# Shaping a nanobody against Enterococcus adenylate kinase

This site on Enterococcus adenylate kinase poses a mixed chemical problem. Its helices and a neighbouring loop set greasy methionine and isoleucine side chains among histidine, glutamine and charged residues, so a binder has to cover nonpolar surface without stranding the polar groups it shields from water.

The target sequence, possibly a single domain of the protein: MRRNTKKAKFFIALVKKYQMSPFYSFEILKEIYLYKVTDREISGLLNALKNDELLETNQKRITRSGRVQYIWKLTEKGMIEYHRLMEL

The starting nanobody: QVQLVESGGGLVQAGDSLRLSCAASGLTFSRYAMGWFRQAPGREREFVASISWSGVSLYGTDSVKGRFAISRDNAKNTMYLQMNSLKPEDTAVYYCAALQLLGGGGYEFYWGQGTQVTVSS

A model of the two together, with the target as the first chain:
């Protein structure tokens, strides 16, 4: 992954916050980006990282209101790419 | 020949602390990211923590983060895992690993033989 891109900065921020722990996409808006990023923009970045196999979403929950919440997690390839970006 | 040797495991009671060490030889230690993995009986091996050559750390789960601390001493070619507030669910064989980055985005791990940590209630 090229350094200093929006995707790389987003990925680094995710890894620093969540490590290898699972997280929901709504936590990203709450924890990392408060007011300048839409759900669509976050979804686009998450899917780009999934397509690179750096994140995965193999599980989901259904809330009491019937909403589907996807559970995201860093892959082993993602952990290795984080170390590559941080120069080991 | 790369060799990784873990030490510091043992039998302790819940709430105790242990410090694991991983001594590395046959590699340029300061150029490797290092990590700890663990495997309990009947479970898959799980990632515990890793540390870059410059000291940037990554932890596996929220229960480990805040209780365990990974560190390294590049002058001694040694990585450490400080384990505090140990719980019975931390019982596992703990493995040291060195991450080799390959061309084309590939990678490989070198593994130690493991050290047993047993936490009784």
């Amino acid at each position: 992954m090229r350094r200093n891109t929006k995707k790389a900065k987003f990925f680094i921020a995710l890894v620093k916050k969540y490590q290898m722990s699972p997280f929901y996409s709504f936590e990203i808006l709450k924890e990392i980006y408060l007011y300048k990023v839409t759900d669509r923009e976050i979804s686009g970045l998450l899917n780009a990282l999934k397509n690179d196999e750096l994140l995965e979403t193999n599980q989901k929950r259904i809330t009491r209101s019937g909403r589907v919440q996807y559970i995201w997690k860093l892959t082993e390839k993602g952990m290795i790419e984080y170390h590559r970006l941080m120069e080991l | 020949q790369v060799q990784l040797v873990e030490s510091g495991g043992g039998l302790v009671q819940a709430g105790d602390s242990l410090r694991l060490s991983c001594a590395a030889s046959g590699l340029t230690f300061s150029r490797y990211a290092m990590g700890w993995f663990r495997q309990a009986p009947g479970r898959e091996r799980e990632f515990v923590a890793s540390i870059s050559w410059s000291g940037v750390s990554l932890y596996g789960t929220d229960s480990v983060k805040g209780r365990f601390a990974i560190s390294r001493d590049n002058a001694k070619n040694t990585m450490y895992l400080q384990m505090n507030s140990l719980k019975p669910e931390d019982t596992a064989v703990y493995y040291c690993a060195a991450l080799q980055l390959l061309g084309g985005g590939g990678y490989e791990f070198y593994w130690g033989q493991g050290t047993q940590v047993t936490v009784s209630s």

Residues are numbered sequentially along each chain, not by an antibody scheme. All structures and binding effects here are computed, and only experiments could confirm them. Each step makes one or more replacements in the parent, the best nanobody so far.

## CDR2 and the edge of CDR1

What does L58→F/Y59→I do in CDR2? L58 rests against target Q19, M20 and M79, while the backbone of Y59 hydrogen-bonds to target Q19 and M20.

Prediction: The variant is a poorer predicted binder, and the parent stays. It has no reliable placement on the target, and this step alone cannot separate the two replacements.

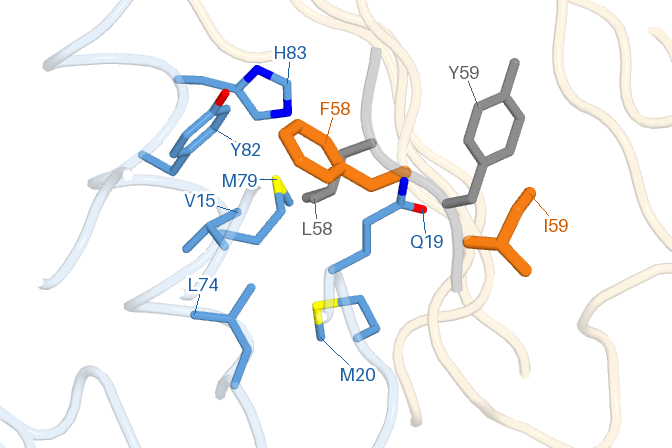
L58→F/Y59→I near target Q19, M20 and M79, with old side chains in gray, new ones in orange and target residues in blue. In every panel, a dashed line is a polar contact in that particular model; the text counts only contacts that most of the models share.

How does reversing a CDR1 charge with R31→D fare? R31 only grazes target L88.

Prediction: It ranks lower and is dropped. Its binding position is uncertain, and so faint an original contact does not explain the loss.

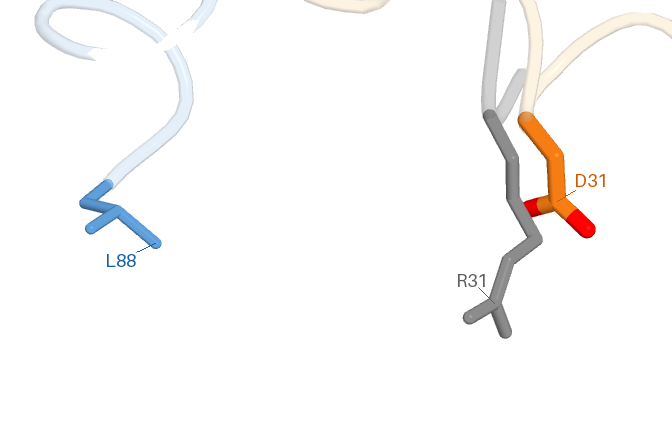
R31→D beside target L88.

What happens with L58→F alone, which puts a ring where leucine meets target Q19, M20 and M79?

Prediction: The modelled interaction gets weaker, so leucine remains. No dependable complex emerges even with Y59 intact, which suggests that phenylalanine fits this space poorly.

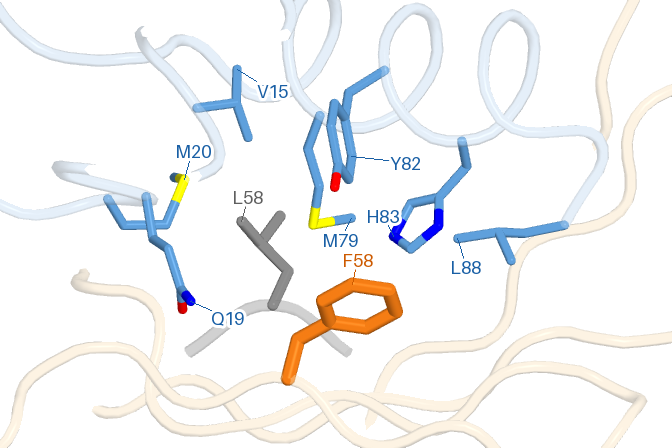
L58→F among target Q19, M20, M79 and Y82.

And L58→I, which offers the same target residues, Q19, M20 and M79, an isomer of leucine?

Prediction: This replacement is expected to reduce affinity and is set aside. The docking is again unclear. Size and greasiness hardly change, so the exact shape at position 58 probably matters.

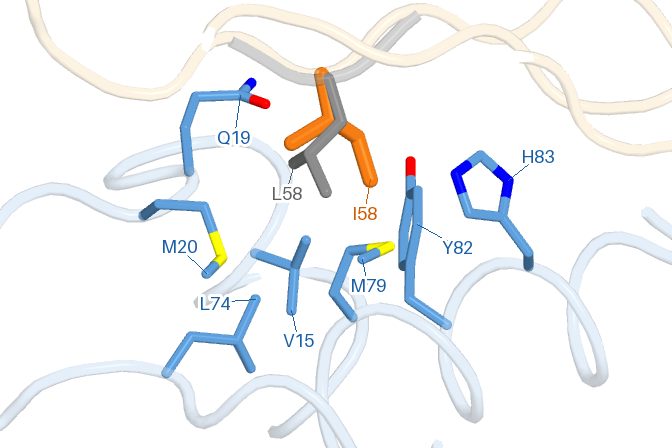
L58→I laid onto the parent's pose, near target Q19, M20 and M79.

## CDR3 and CDR2 along the target helix

What follows from L101→Y in CDR3, where leucine lies against target R84 and L88?

Prediction: The variant is a better predicted binder and becomes the parent. Y101 contacts target I80 and R84 and hydrogen-bonds to the backbone of both, although binder G105 loses its backbone bond to target R84. Tyrosine likely suits this spot because it pairs a broad packing surface with a hydroxyl that can reach the main chain.

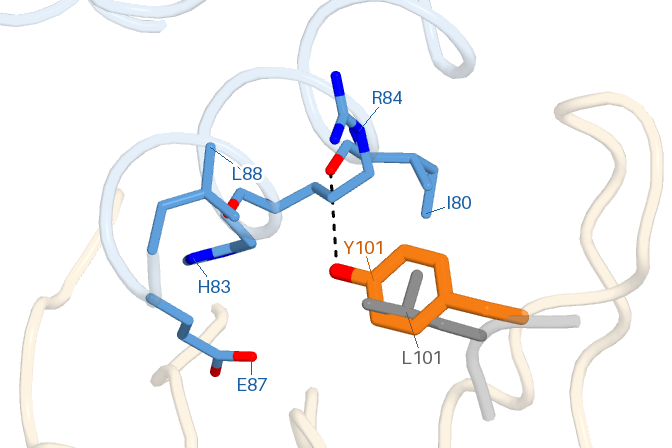
L101→Y with target I80, R84 and L88.

How does S54→G/Y59→H/Y107→M compare? In CDR2, S54 brushes target M86 and the Y59 backbone bonds to target Q19. In CDR3, Y107 covers target E76, K77 and I80 and hydrogen-bonds to that glutamate.

Prediction: A large predicted loss leaves the parent in place. No trustworthy arrangement is found. Removing the ring and hydroxyl of Y107 is a plausible cause, but either accompanying replacement could contribute.

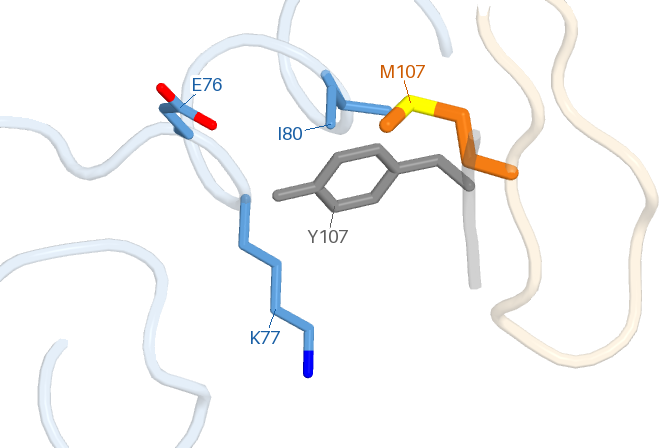
Y107→M facing target E76, K77 and I80.

What comes of V56→T/S57→T/L99→F? V56 sits against target Y82 and M86, S57 skims target Q19, and L99 in CDR3 contacts target I80.

Prediction: The variant ranks about level with the parent and is not adopted. Both threonines keep their predecessors' contacts, F99 extends to target M79 and H83, and binder S52 and S54 gain hydrogen bonds to target E87. However, Y101 loses its bonds to the target backbone, so gains and losses may cancel.

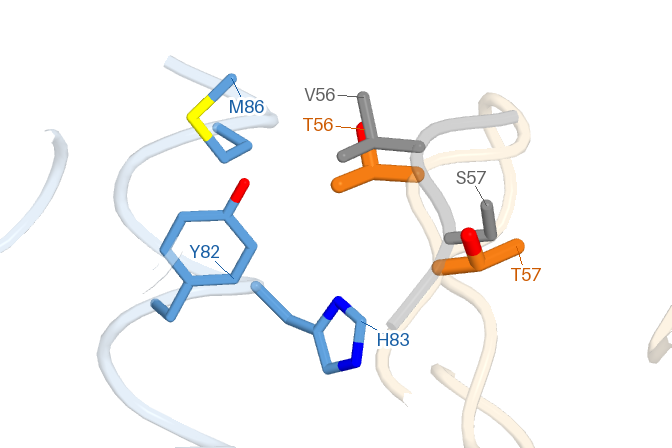
V56→T/S57→T near target Y82, H83 and M86.

Where does S52→V/G105→N/Y107→Q lead? S52 in CDR2 leans on target H83, G105 just reaches target K77, and Y107 bonds to target E76 while also touching target K77 and I80.

Prediction: The modelled interaction gets much weaker, and the set is discarded. With no reliable complex, the cause is open: valine may crowd the histidine, asparagine may restrict the loop, or glutamine may fail to replace the aromatic packing.

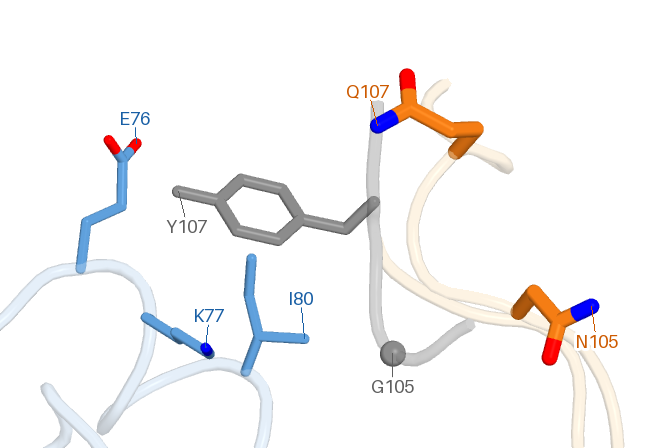
G105→N/Y107→Q beside target E76, K77 and I80.

What if S52→Q alone lengthens the polar side chain that meets target H83?

Prediction: It ranks far lower, so serine stays. The variant cannot be placed with confidence. Since glutamine can also form hydrogen bonds, lack of room is the likelier problem.

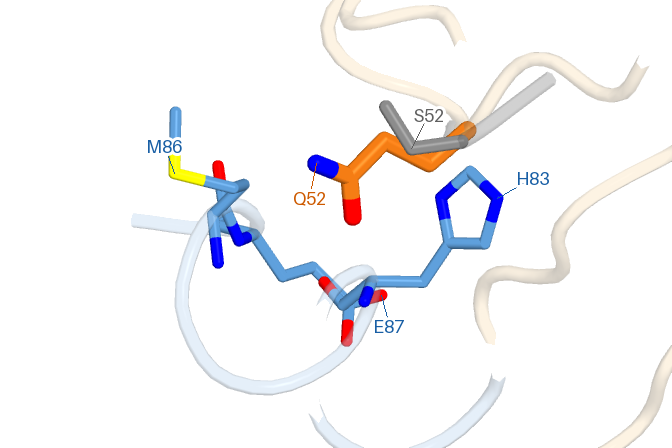
S52→Q near target H83, M86 and E87.

How does CDR2 respond to V56→P, where valine contacts target Y82 and M86?

Prediction: The replacement is expected to enhance affinity and is carried forward. Proline touches the same residues, while binder S52 gains a hydrogen bond to target H83 and S54 gains one to the backbone of target M86. Some contacts disappear, including the bond from Y107 to target E76. Proline may help by holding the loop in a shape that presents its serines well.

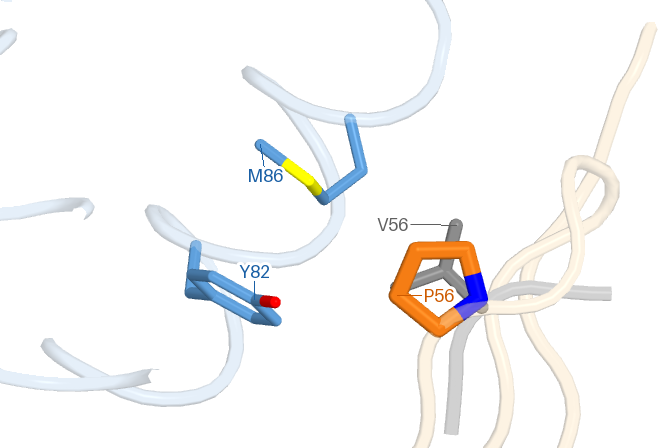
V56→P against target Y82 and M86.

## The surface around target Q19, M79 and H83

What is the effect of S57→T/L58→V/L99→F? S57 lightly touches target Q19, L58 now lies among target V15, Q19, M79, Y82 and H83, and L99 meets target I80.

Prediction: This is a predicted gain, and all three enter the parent. V58 retains target Q19, M79 and Y82, F99 spans target M79, I80 and H83, and Y59 recovers its backbone bond to target M20. Binder S54 and Y101 lose bonds to the backbones of target M86 and R84, respectively. A smaller residue at 58 may complement a larger one at 99, but no replacement can be credited individually.

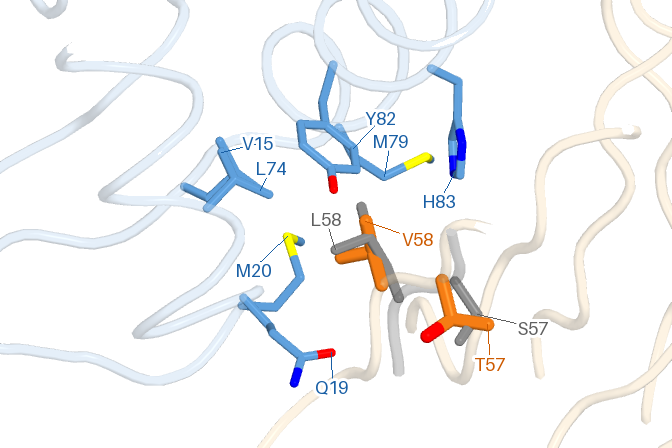
S57→T/L58→V among target V15, Q19, M79 and Y82.

How does S52→R/P56→L/Y107→R fare? S52 bonds to target H83 and touches target E87, P56 rests on target M86, and Y107 covers target I80.

Prediction: The variant is a much poorer predicted binder and is left behind. Its orientation is unresolved. Bulky charges at a snug site and a nonpolar one could both be costly, as could losing proline's constraint.

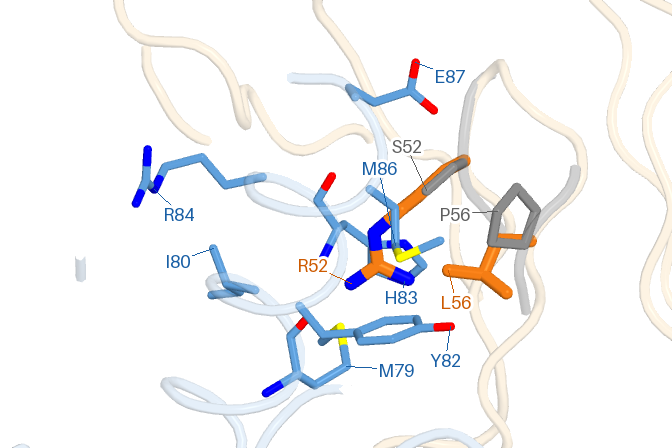
S52→R/P56→L superimposed on the parent's pose, near target H83, M86 and E87.

What about V58→L/Y59→Q? V58 contacts target Q19, M79 and Y82, while Y59 lies against target Q19 and bonds through its backbone to target Q19 and M20.

Prediction: The pair ranks lower and is not kept. Leucine additionally reaches target V15 and H83, so more contacts need not mean a better design. Q59 preserves the backbone bonds but not the packing against target Q19, and framework D62 loses its bond to target S21. Those losses may outweigh the added reach.

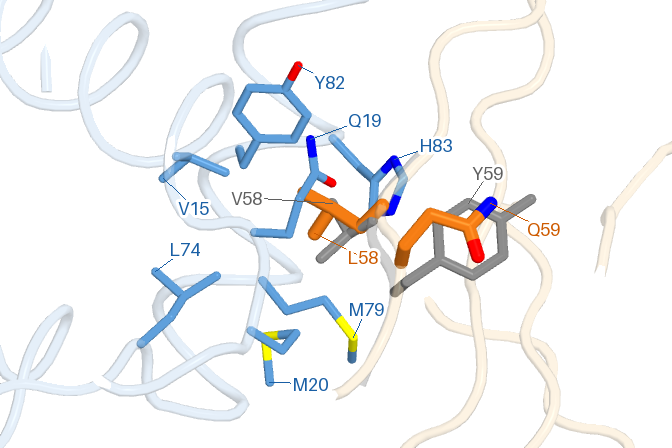
V58→L/Y59→Q near target V15, Q19, M20 and M79.

What does I51→V/F99→R change? I51 in CDR2 has only glancing contact with target H83, whereas F99 lies across target M79, I80 and H83.

Prediction: Affinity is expected to fall sharply, and the parent stands. No convincing bound arrangement appears. Placing arginine's charge on a largely nonpolar patch is the likelier cause, though it is not tested alone.

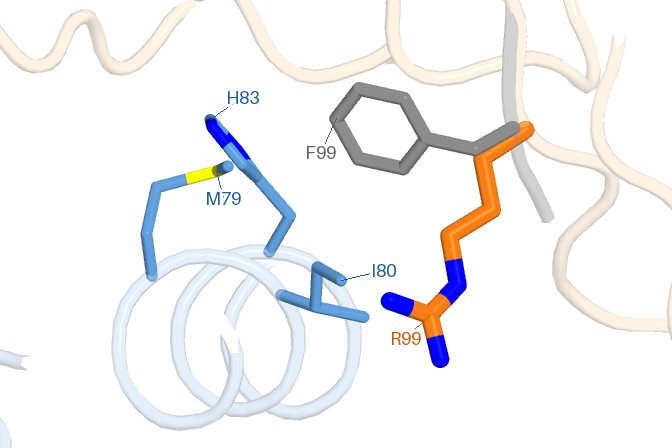
F99→R overlaid on the parent's pose, with target M79, I80 and H83.

## The CDR2 serines and the flanks of CDR3

How does S54→L/Y59→F compare, with each position giving up a hydroxyl? S54 now bonds to target E87 through both side chain and backbone. Y59 touches target Q19 and makes backbone bonds to target Q19 and M20.

Prediction: It ranks far below the parent and is rejected. F59 keeps the tyrosine's contacts, but L54 merely brushes target M86, E87 and L88. The missing hydrogen bonds at 54 probably account for the decline, despite a new one from Y107 to target E81.

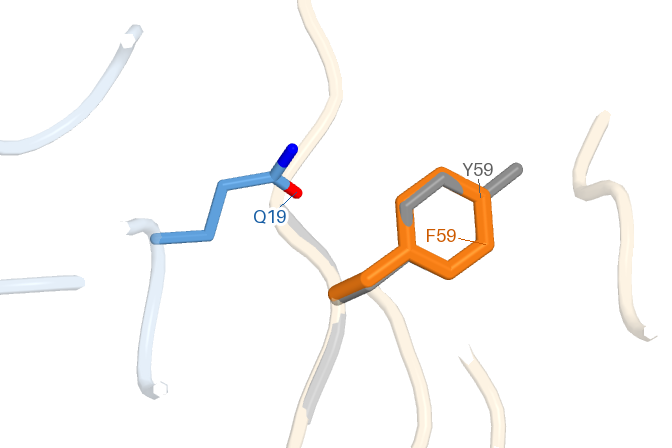
Y59→F beside target Q19.

What happens with S50→R, at a CDR2 serine that both touches and hydrogen-bonds to target H83?

Prediction: The predicted loss is large, and serine is retained. The nanobody finds no well-defined position, plausibly because a long, charged side chain cannot fit where a short hydroxyl meets the histidine.

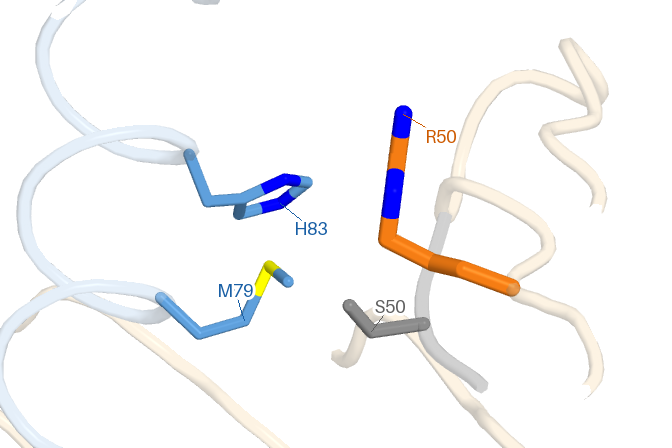
S50→R near target M79 and H83.

What does Q100→I/F109→L do in CDR3? Q100 has no persistent contact with the target, and F109 rests against target I80.

Prediction: The modelled interaction gets stronger, and the variant becomes the parent. Neither new side chain consistently touches the target. Instead, Y101 gains contact with target H83 and regains its bond to the backbone of target R84, while the S52 backbone bonds to target H83. F99 lets go of that histidine, and S52 of target E87. The benefit may be indirect, arising from how CDR3 settles.

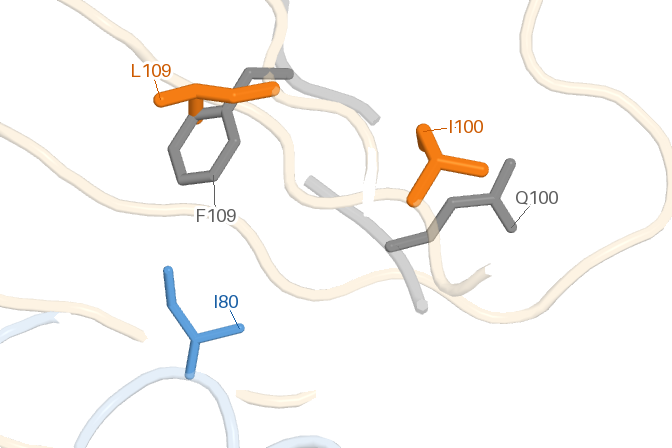
Q100→I/F109→L with target I80.

What about S50→Y, which moves the hydroxyl onto a ring? S50 now contacts target M79 and H83 and still bonds to the histidine.

Prediction: The result is a far poorer predicted binder, so the parent is unchanged. Its bound geometry is uncertain. Arginine and tyrosine differ chemically but are both large, which points to limited space.

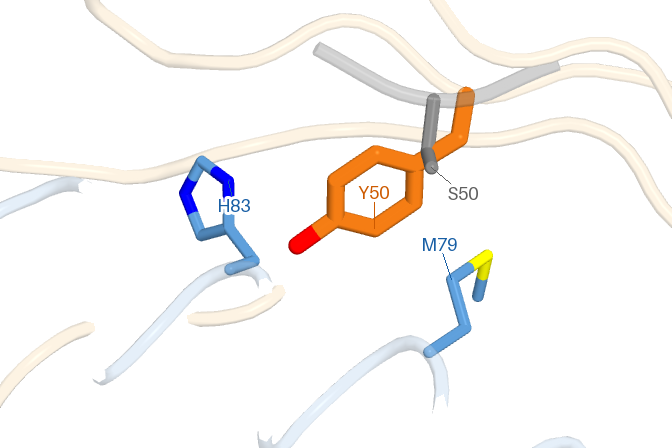
S50→Y beside target M79 and H83.

## The whole interface

The best design carries V56→P/S57→T/L58→V/L99→F/Q100→I/L101→Y/F109→L. It ranks far higher than the starting nanobody, and its interface is predicted with confidence.

Its sequence: QVQLVESGGGLVQAGDSLRLSCAASGLTFSRYAMGWFRQAPGREREFVASISWSGPTVYGTDSVKGRFAISRDNAKNTMYLQMNSLKPEDTAVYYCAAFIYLGGGGYELYWGQGTQVTVSS

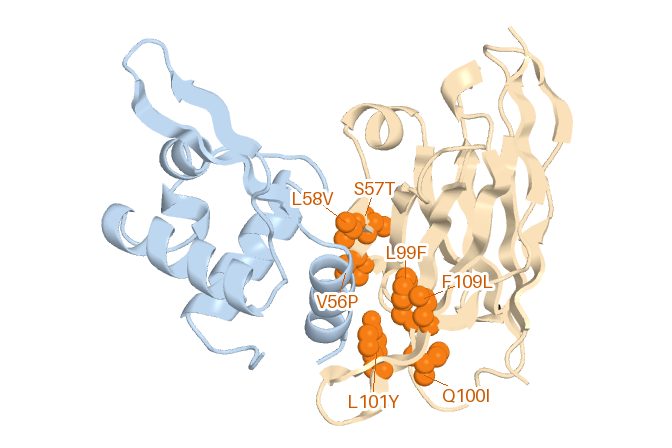
The whole final complex, with the target pale blue, the binder pale orange and side chains that differ from the start as orange spheres.

The predictions favor small hydrogen-bonding side chains in CDR2: S50 and S52 against target H83, and S54 against target E87. Proline suits position 56, beside target M86. Position 58 does best with a compact nonpolar residue, valine in the top combination, facing target Q19, M79 and Y82. Next to it, the Y59 backbone holds target Q19 and M20.

In CDR3, the favored design gathers the aromatic rings of F99, Y101 and Y107 around target I80, with Y101 also bonding to the backbone of target R84. The framework, unaltered in these steps, adds F47 against target M20 and M79, a hydrogen bond from D62 to target S21, and a salt bridge from R45 to target E76.

Single replacements argue against bulky residues at 50 and 52, phenylalanine or isoleucine at 58, and aspartate at 31. Less certainly, because they come only in combinations, the predictions also disfavor arginine at 99 and giving up S54 or Y107.